The site on this target, a T9SS type A sorting domain-containing protein from an Aerophobetes bacterium, posed a mixed chemical problem. Its strands displayed hydrophobic side chains among acids and bases, so an antibody Fv had to cover a greasy patch without stranding the nearby charges.

Target: MRADLKVGLPAVAPALESLIVYPNPFKAAAGHSYITFEALTKEVTIRIFTLSGELVRKVELPFQYSWNWDLKNEQGEDVARGIYLYLVTNEAGEMRRGKIAVL

Starting Fv: VH: QVQLQQPGSELVRPGASVKLSCKASGYTITNDFMHWVKQRPGQGLEWIGNILDGFGIINYNEKFKRKATLTVDTSSNTAYMELSSLTSEDSAVYFCTVNSGKYWGQGTSVTVSS VL: DVVMTQTPLSLPVSLGDQASISCRSSQSLLASDGNNYLHWYLQKPGQSPKLLIYKASNRASGVPDRFSGSGSGTDFTLKISRVEAEDLGVYFCSQDLRDLYTFGGGTKLEIK

The two are predicted to dock like this:
Amino acid sequence: MRADLKVGLPAVAPALESLIVYPNPFKAAAGHSYITFEALTKEVTIRIFTLSGELVRKVELPFQYSWNWDLKNEQGEDVARGIYLYLVTNEAGEMRRGKIAVL
Amino acid sequence: QVQLQQPGSELVRPGASVKLSCKASGYTITNDFMHWVKQRPGQGLEWIGNILDGFGIINYNEKFKRKATLTVDTSSNTAYMELSSLTSEDSAVYFCTVNSGKYWGQGTSVTVSS
Amino acid sequence: DVVMTQTPLSLPVSLGDQASISCRSSQSLLASDGNNYLHWYLQKPGQSPKLLIYKASNRASGVPDRFSGSGSGTDFTLKISRVEAEDLGVYFCSQDLRDLYTFGGGTKLEIK
């Protein structure tokens, strides 16, 4: 039942505690097309950085259970292979962070 | 609920340094960039820099790169900005702010007295 | 650097007038998430700035509906439909597209 995206408000997670980010590592050769951030709460900000701390992508999502990162930077360019940092925060003051590998 | 507490004023001598504090309550300081902003009397707002402590990310406006040093003490939920080699040009109100300016400190008035 | 140009520098009005303030950026503020990372603030003398409008068109909590923001990309406008005495002060726009703020020069809204 995907009618929740079209008929009523979709369910969001009650807390970022359940956040999962996959696949990790991301492998284009294995047919992976995007990295999914799943079990988001309302009013989420997702930031992706290089290891040196340069911002790659920022999105603010008001009411969305998941978000797919297409492996592109803010200019629409494919990111290089490497390790990336992510930070997921919400207006409730919760935070989750981690690393993802792009192969 | 969210408050950013800053001391009201600091009187300092030229050539000295001052360390300004911004204590957050109701807001975990590692959840967003903490920004610092300068305002001279009757002037506009100048962005000094920001810090995201959890990843060790610090950005400075080039104008302030040799003037300001940003740090965070996570145990006290307090951000700091140290201003060095003070001159009269540093006399200003200094604000901290988070969340795209949703929350601002009251500002610290720094007066550099010759 | 993203340069923010704000006009006019001073806007004299009578109470009850409509007011319009412009902010232009040297680069597009429209991000891939569909948001324009442009914000408006009011600063009264001796106070910190207070957020009025975030992401170009969203009123912050407690902000009266006589304030509205519009625009996308590089050109943005703040409108006040009926100016009241409490609206007087200096208005600033800002951008934080990559978390690196720049501010407009300010517009002083004052009684003529």

Every structure and binding outcome here was computed; none was measured. Numbering runs sequentially along each chain. Binder residues carry VH or VL, and all others belong to the target.

At the start, VH F33, VH L52, VH F55 and VH I57 gathered around F49, with the second heavy-chain loop extending over L87. VL lay along the strand from R57 to E60, and salt bridges reached R47, K58, E60 and E91. Each candidate was built on the best design so far, the working design, and compared with it.

## Candidate 1: VH M34L

With VH M34L in place, predicted binding stayed about level. Neither methionine nor leucine made steady contact with the target, which fits a conservative exchange outside the interface. The swap was not kept.

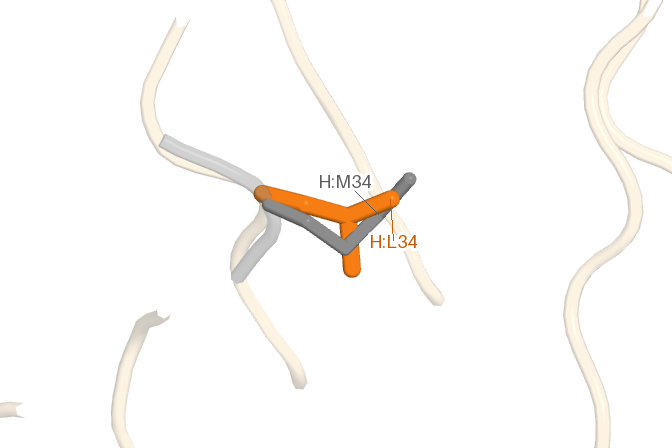
VH M34L, with no target residue near enough to draw; close-ups show old side chains in gray, new ones in orange and target residues in blue. These views use one predicted model apiece and draw its polar contacts as dashes; the text counts only contacts that most of the models share.

## Candidate 2: VL Y37I

VL Y37I appeared highly detrimental to predicted binding. The tyrosine had rested against K58 and E60, whereas isoleucine found no lasting contact. A short, branched side chain probably could not replace the ring's reach and flat face.

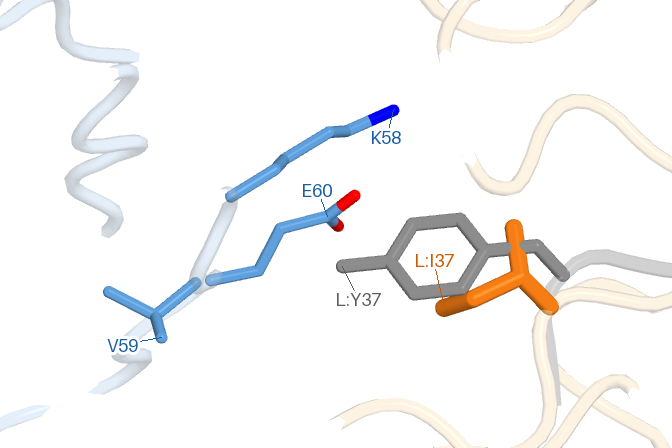
VL Y37I beside target K58, V59 and E60.

## Candidate 3: VL A31Y

VL A31Y was predicted to be a much worse binder. Alanine had only grazed E74, and with tyrosine the complex could not be modelled reliably. That slight contact may have marked a space too small for a ring.

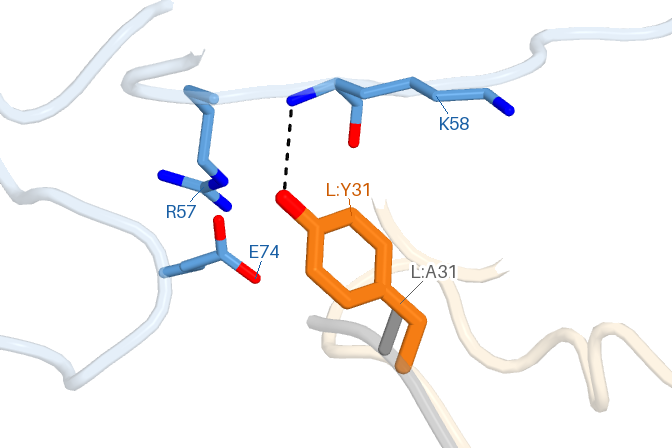
VL A31Y with target R57, K58 and E74.

## Candidate 4: VH T30S + VH M34L + VL Y101L

Tighter binding was computed for VH T30S + VH M34L + VL Y101L, and this became the working design. None of these positions touched the target steadily, before or after. VH N31 even lost its hydrogen bond to the G93 backbone, and VH D32 its salt bridge to R47, so the contacts did not explain the gain. VH M34L had been neutral alone, and the other swaps were never isolated, leaving the credit unassigned.

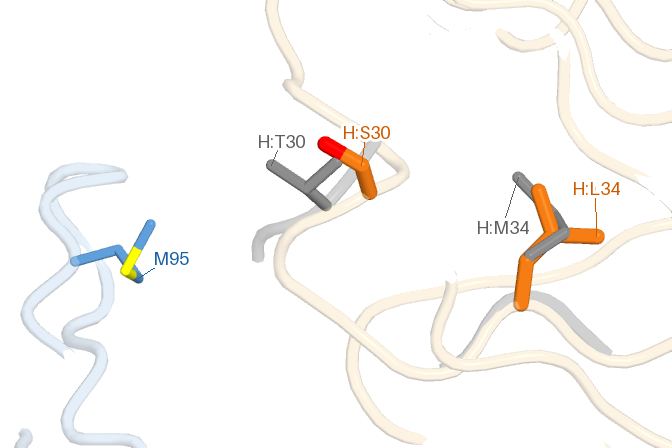
VH T30S and VH M34L, with target M95.

## Candidate 5: VH F33W + VH F55Y + VH S100N

The VH F33W + VH F55Y + VH S100N variant was predicted to bind far less strongly than the working design, and gave no trustworthy complex. VH F33 had lain against R47 and F49, VH F55 had nestled among F49, L85, Y86, L87 and R97, and VH S100 had brushed E60. A larger ring or a buried hydroxyl could have upset the hydrophobic fit, but no single swap could be blamed.

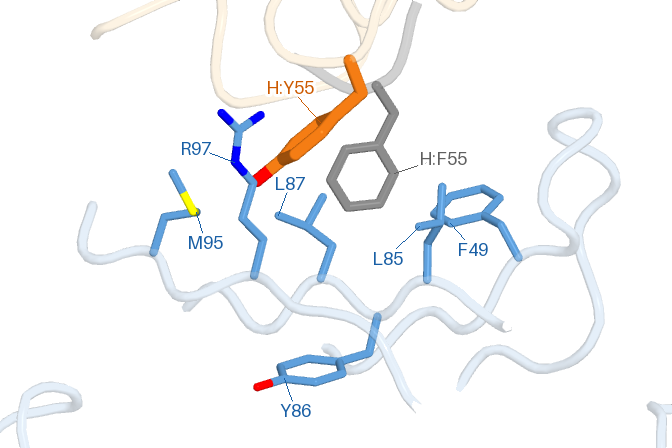
VH F55Y laid onto the earlier design's pose, among target F49, L85, Y86, L87, M95 and R97.

## Candidate 6: VL Y37L + VL D96Y + VL D99Y

VL Y37L + VL D96Y + VL D99Y left the predicted hold on the target far looser, with no dependable placement of the Fv. VL Y37 had contacted K58 and E60, by now also hydrogen-bonding to the E60 backbone. VL D96 had bonded to K58 through its main chain, and VL D99 had formed salt bridges with R47 and K58. Removing acids beside these bases was plausibly costly, though the ring at VL 37 disappeared at the same time.

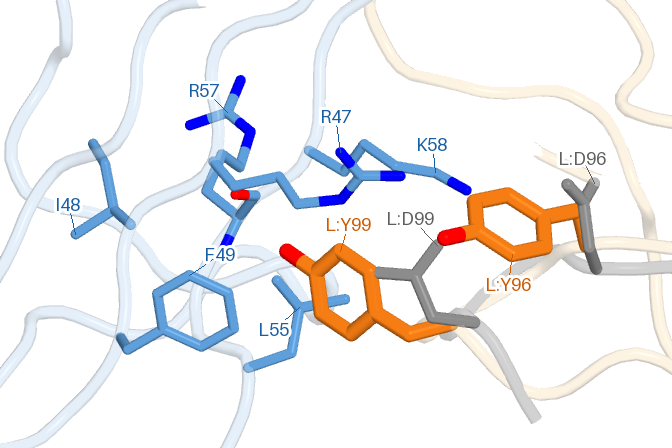
VL D99Y and VL D96Y laid onto the earlier design's pose, with target R47, I48, F49, L55, R57 and K58.

## Candidate 7: VH N99D

With VH N99D in place, predicted binding fell sharply, and the docking became uncertain. The asparagine, in the third heavy-chain loop, had sat at the edge of contact with E91. Aspartate has nearly the same shape but trades a hydrogen-bond donor for a negative charge, probably unwelcome beside a glutamate.

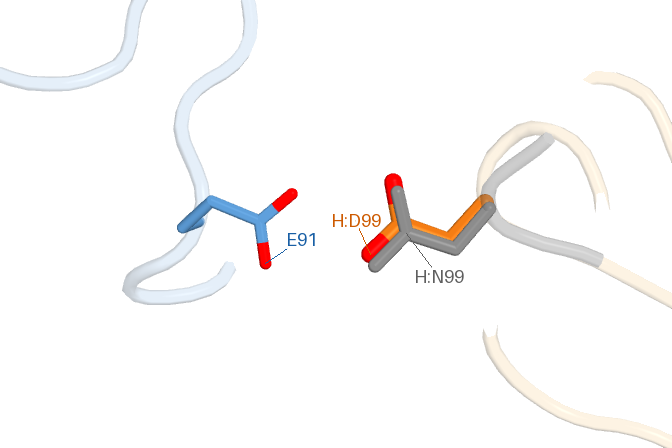
VH N99D laid onto the earlier design's pose, near target E91.

## Candidate 8: VH N99V

VH N99V appeared detrimental to modelled binding. Valine skimmed E91 as asparagine had, and the design fell behind even though VH N31 regained its bond to G93 and VH D32 its bridge to R47. Together with the aspartate result, this suggested that a neutral, polar amide suited the spot, a hydrophobe less so and an acid least.

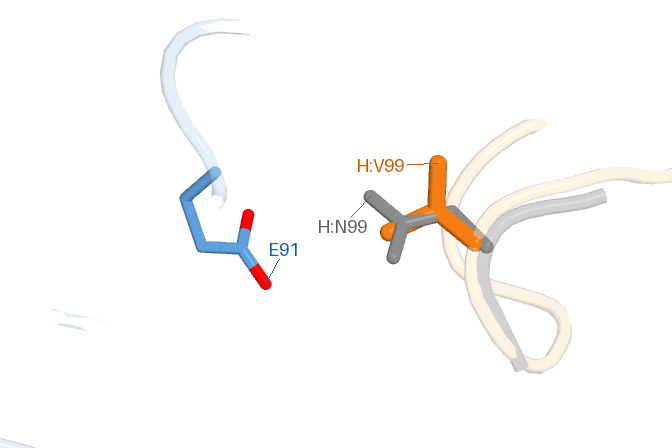
VH N99V near target E91.

## Candidate 9: VL Y37W

VL Y37W came out as a much poorer binder in the prediction. Tryptophan still leaned on K58 and E60, but the tyrosine's hydrogen bond to the E60 backbone vanished, as did that of neighbouring VL N35. Since isoleucine had also fared badly, the position seemed to need tyrosine's particular size and hydroxyl.

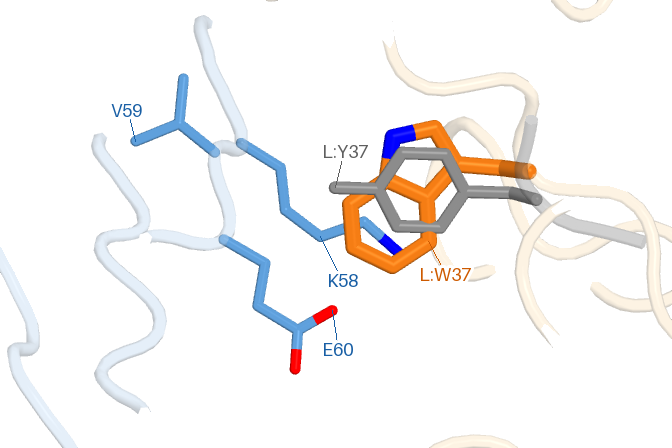
VL Y37W against target K58, V59 and E60.

## Candidate 10: VL R98V

Much weaker binding was computed for VL R98V, and no convincing complex emerged. The arginine, in the third light-chain loop, had made only glancing contact with L55 and Q75, too little to explain so large a loss. Its charge, or an influence on loop shape, may have mattered.

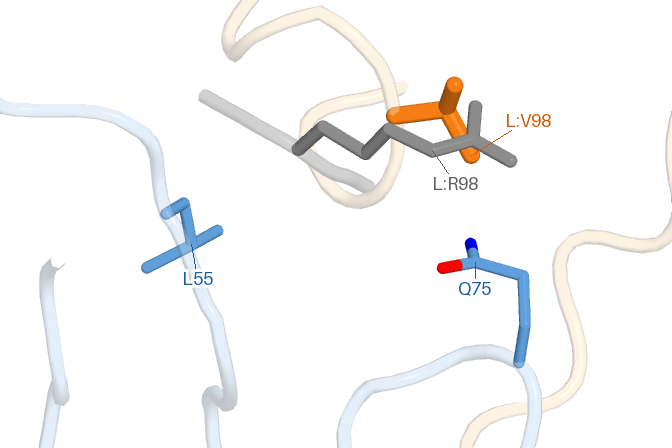
VL R98V with target L55 and Q75.

## Candidate 11: VH F33R

The VH F33R variant was expected to bind far more weakly than the working design, and its position on the target was unresolved. Phenylalanine had pressed against F49 and R47. Arginine would remove that aromatic contact and bring a positive charge toward R47, both likely penalties.

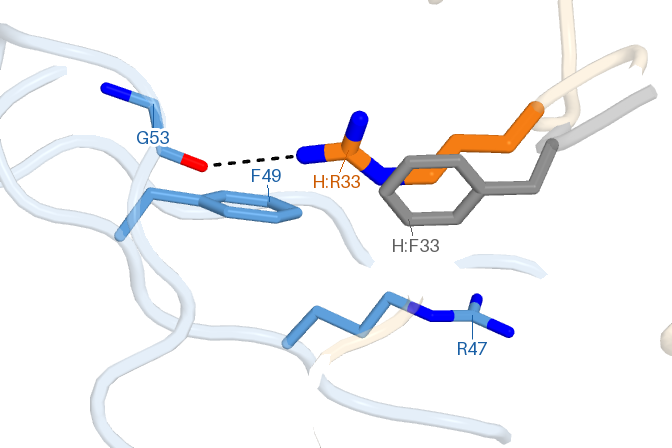
VH F33R with target R47, F49 and G53.

## Candidate 12: VL D33S

VL D33S left the modelled grip much looser, without a reliable binding arrangement. The aspartate had lain against V59 and hydrogen-bonded to the E60 backbone. Serine, shorter and uncharged, presumably could not anchor the first light-chain loop to this strand in the same way.

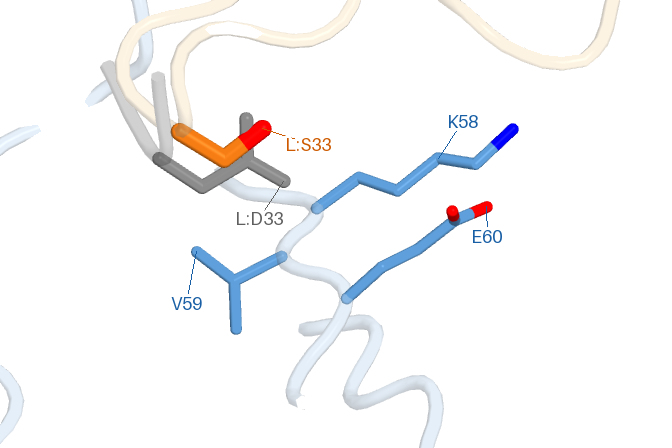
VL D33S beside target K58, V59 and E60.

## Candidate 13: VH S100K

With VH S100K in place, predicted binding rose greatly, and the swap entered the working design. Serine had scarcely reached E60. Lysine lay along it, formed salt bridges with both E60 and E91, and hydrogen-bonded to T45. A long, flexible cation apparently supplied the reach and countercharge that this acidic corner had lacked.

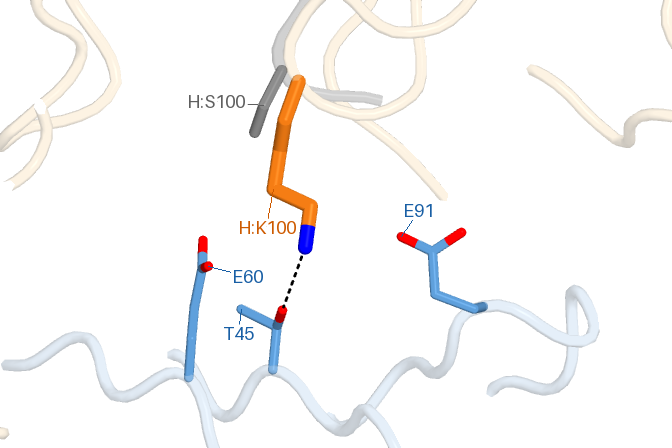
VH S100K with target T45, E60 and E91.

## Candidate 14: VH L52R

VH L52R appeared severely detrimental to computed binding, and no credible pose was found. Leucine had covered F49 and L87, in the middle of the hydrophobic patch. Burying a charge there would probably mean stripping away its water with little in return.

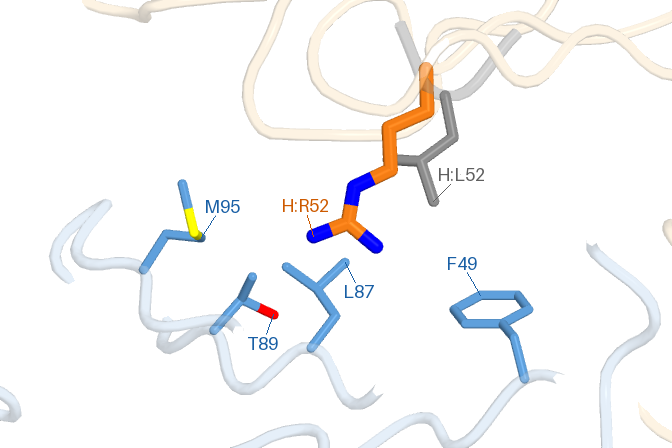
VH L52R laid onto the earlier design's pose, with target F49, L87, T89 and M95.

## Candidate 15: VL S32R + VL D33R + VL L97R

VL S32R + VL D33R + VL L97R was predicted to be a worse binder. VL R32 gave up serine's hydrogen bonds to R57 and E74, lying against both instead. It gained a salt bridge to D70 and a bond to the N73 backbone, but put like charge close to R57. VL R33 kept the V59 contact and lost the E60 backbone bond, while VL R97 merely brushed L55 and K58, without leucine's main-chain bond to K58.

Across the interface, VH N31 and VH D32 recovered their earlier bonds, and VH D32 met T89. However, VH K100 lost its salt bridges and VH N99 its hydrogen bond to E91. The Fv may have shifted as a whole, with the responsible swap unclear.

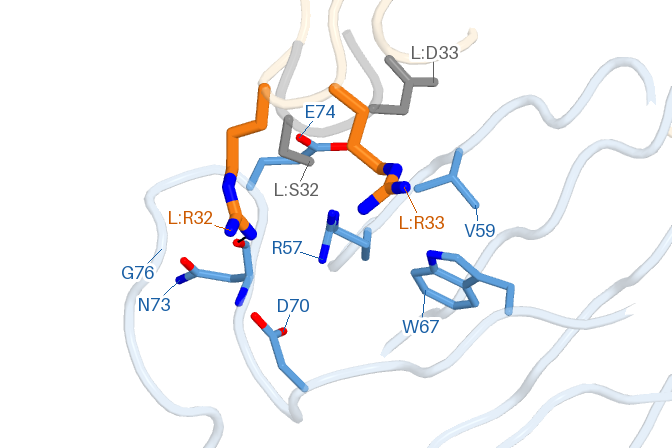
VL S32R and VL D33R with target R57, V59, W67, D70, N73, E74 and G76.

## Candidate 16: VL R98P

Far weaker binding was computed for VL R98P. Arginine had lightly touched L55, E74 and Q75. Proline sat more firmly on L55, but VH K100 lost its bridge to E91. Proline and valine both remove the positive charge and restrict the backbone, so either effect could underlie their shared outcome.

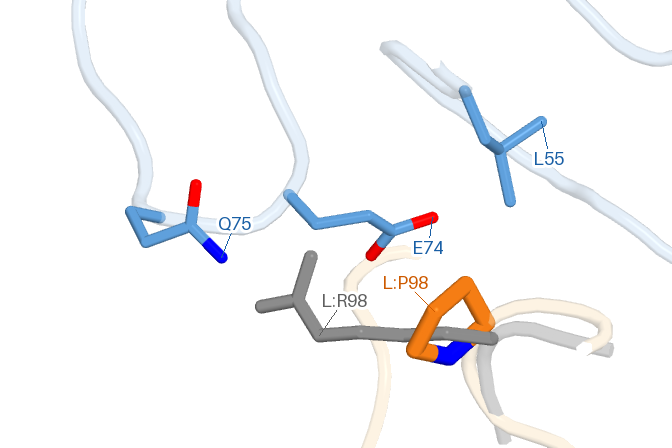
VL R98P with target L55, E74 and Q75.

## Candidate 17: VH G54V

The VH G54V variant was predicted to bind more strongly than the working design, and replaced it. Glycine had offered only a main-chain hydrogen bond to R97. Valine kept that bond and added contact with L87 and R97, probably filling spare room at the edge of the hydrophobic patch. VH K100 lost its hydrogen bond to T45, evidently a tolerable cost.

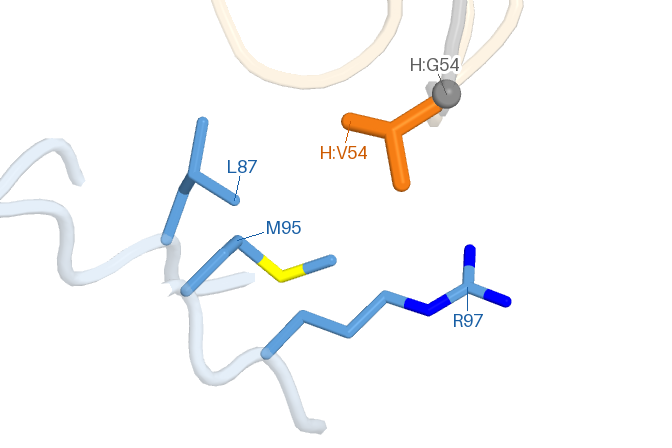
VH G54V with target L87, M95 and R97.

## What the target wanted

The best design carried VH T30S + VH M34L + VH G54V + VH S100K + VL Y101L. Its interface was modelled with confidence, and its predicted binding was far better than at the start.

Final Fv: VH: QVQLQQPGSELVRPGASVKLSCKASGYTISNDFLHWVKQRPGQGLEWIGNILDVFGIINYNEKFKRKATLTVDTSSNTAYMELSSLTSEDSAVYFCTVNKGKYWGQGTSVTVSS VL: DVVMTQTPLSLPVSLGDQASISCRSSQSLLASDGNNYLHWYLQKPGQSPKLLIYKASNRASGVPDRFSGSGSGTDFTLKISRVEAEDLGVYFCSQDLRDLLTFGGGTKLEIK

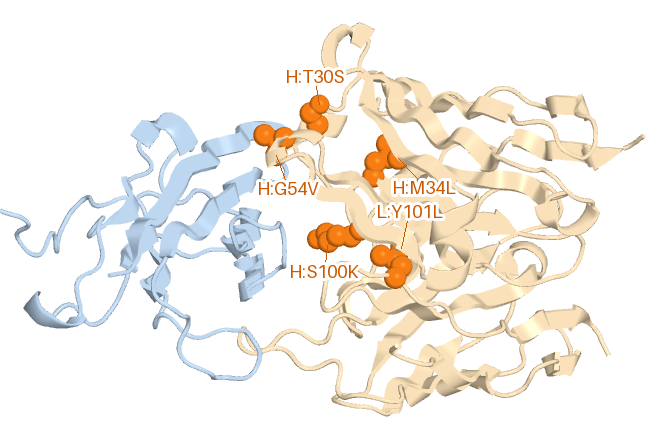
The final complex, with the target in pale blue, the binder in pale orange and side chains differing from the start as orange spheres.

Over F49 and L87, the predictions favored a hydrophobic cover from VH F33, VH L52, VH F55 and VH I57, extended by valine at VH 54. Around E60 and E91 they favored length and positive charge at VH 100, with a neutral amide at VH 99. In the final model VH K100 bridged to E60 alone, alongside VL K55, while VH K102 paired with E91.

Along the R57 to E60 strand, the preference was for precise polar contacts: tyrosine at VL 37, aspartate at VL 33 and arginine at VL 98, which finally bonded to the L55 backbone. VL S32 met R57 and E74, and VL D99 paired with R47 and K58, though neither was tested alone.

The predictions argued against arginine on the hydrophobic patch, an acid beside E91, bulk at VL 31 and valine or proline at VL 98. The clearest gains came from lengthening small side chains to suit the neighbouring chemistry while leaving the established contacts largely intact.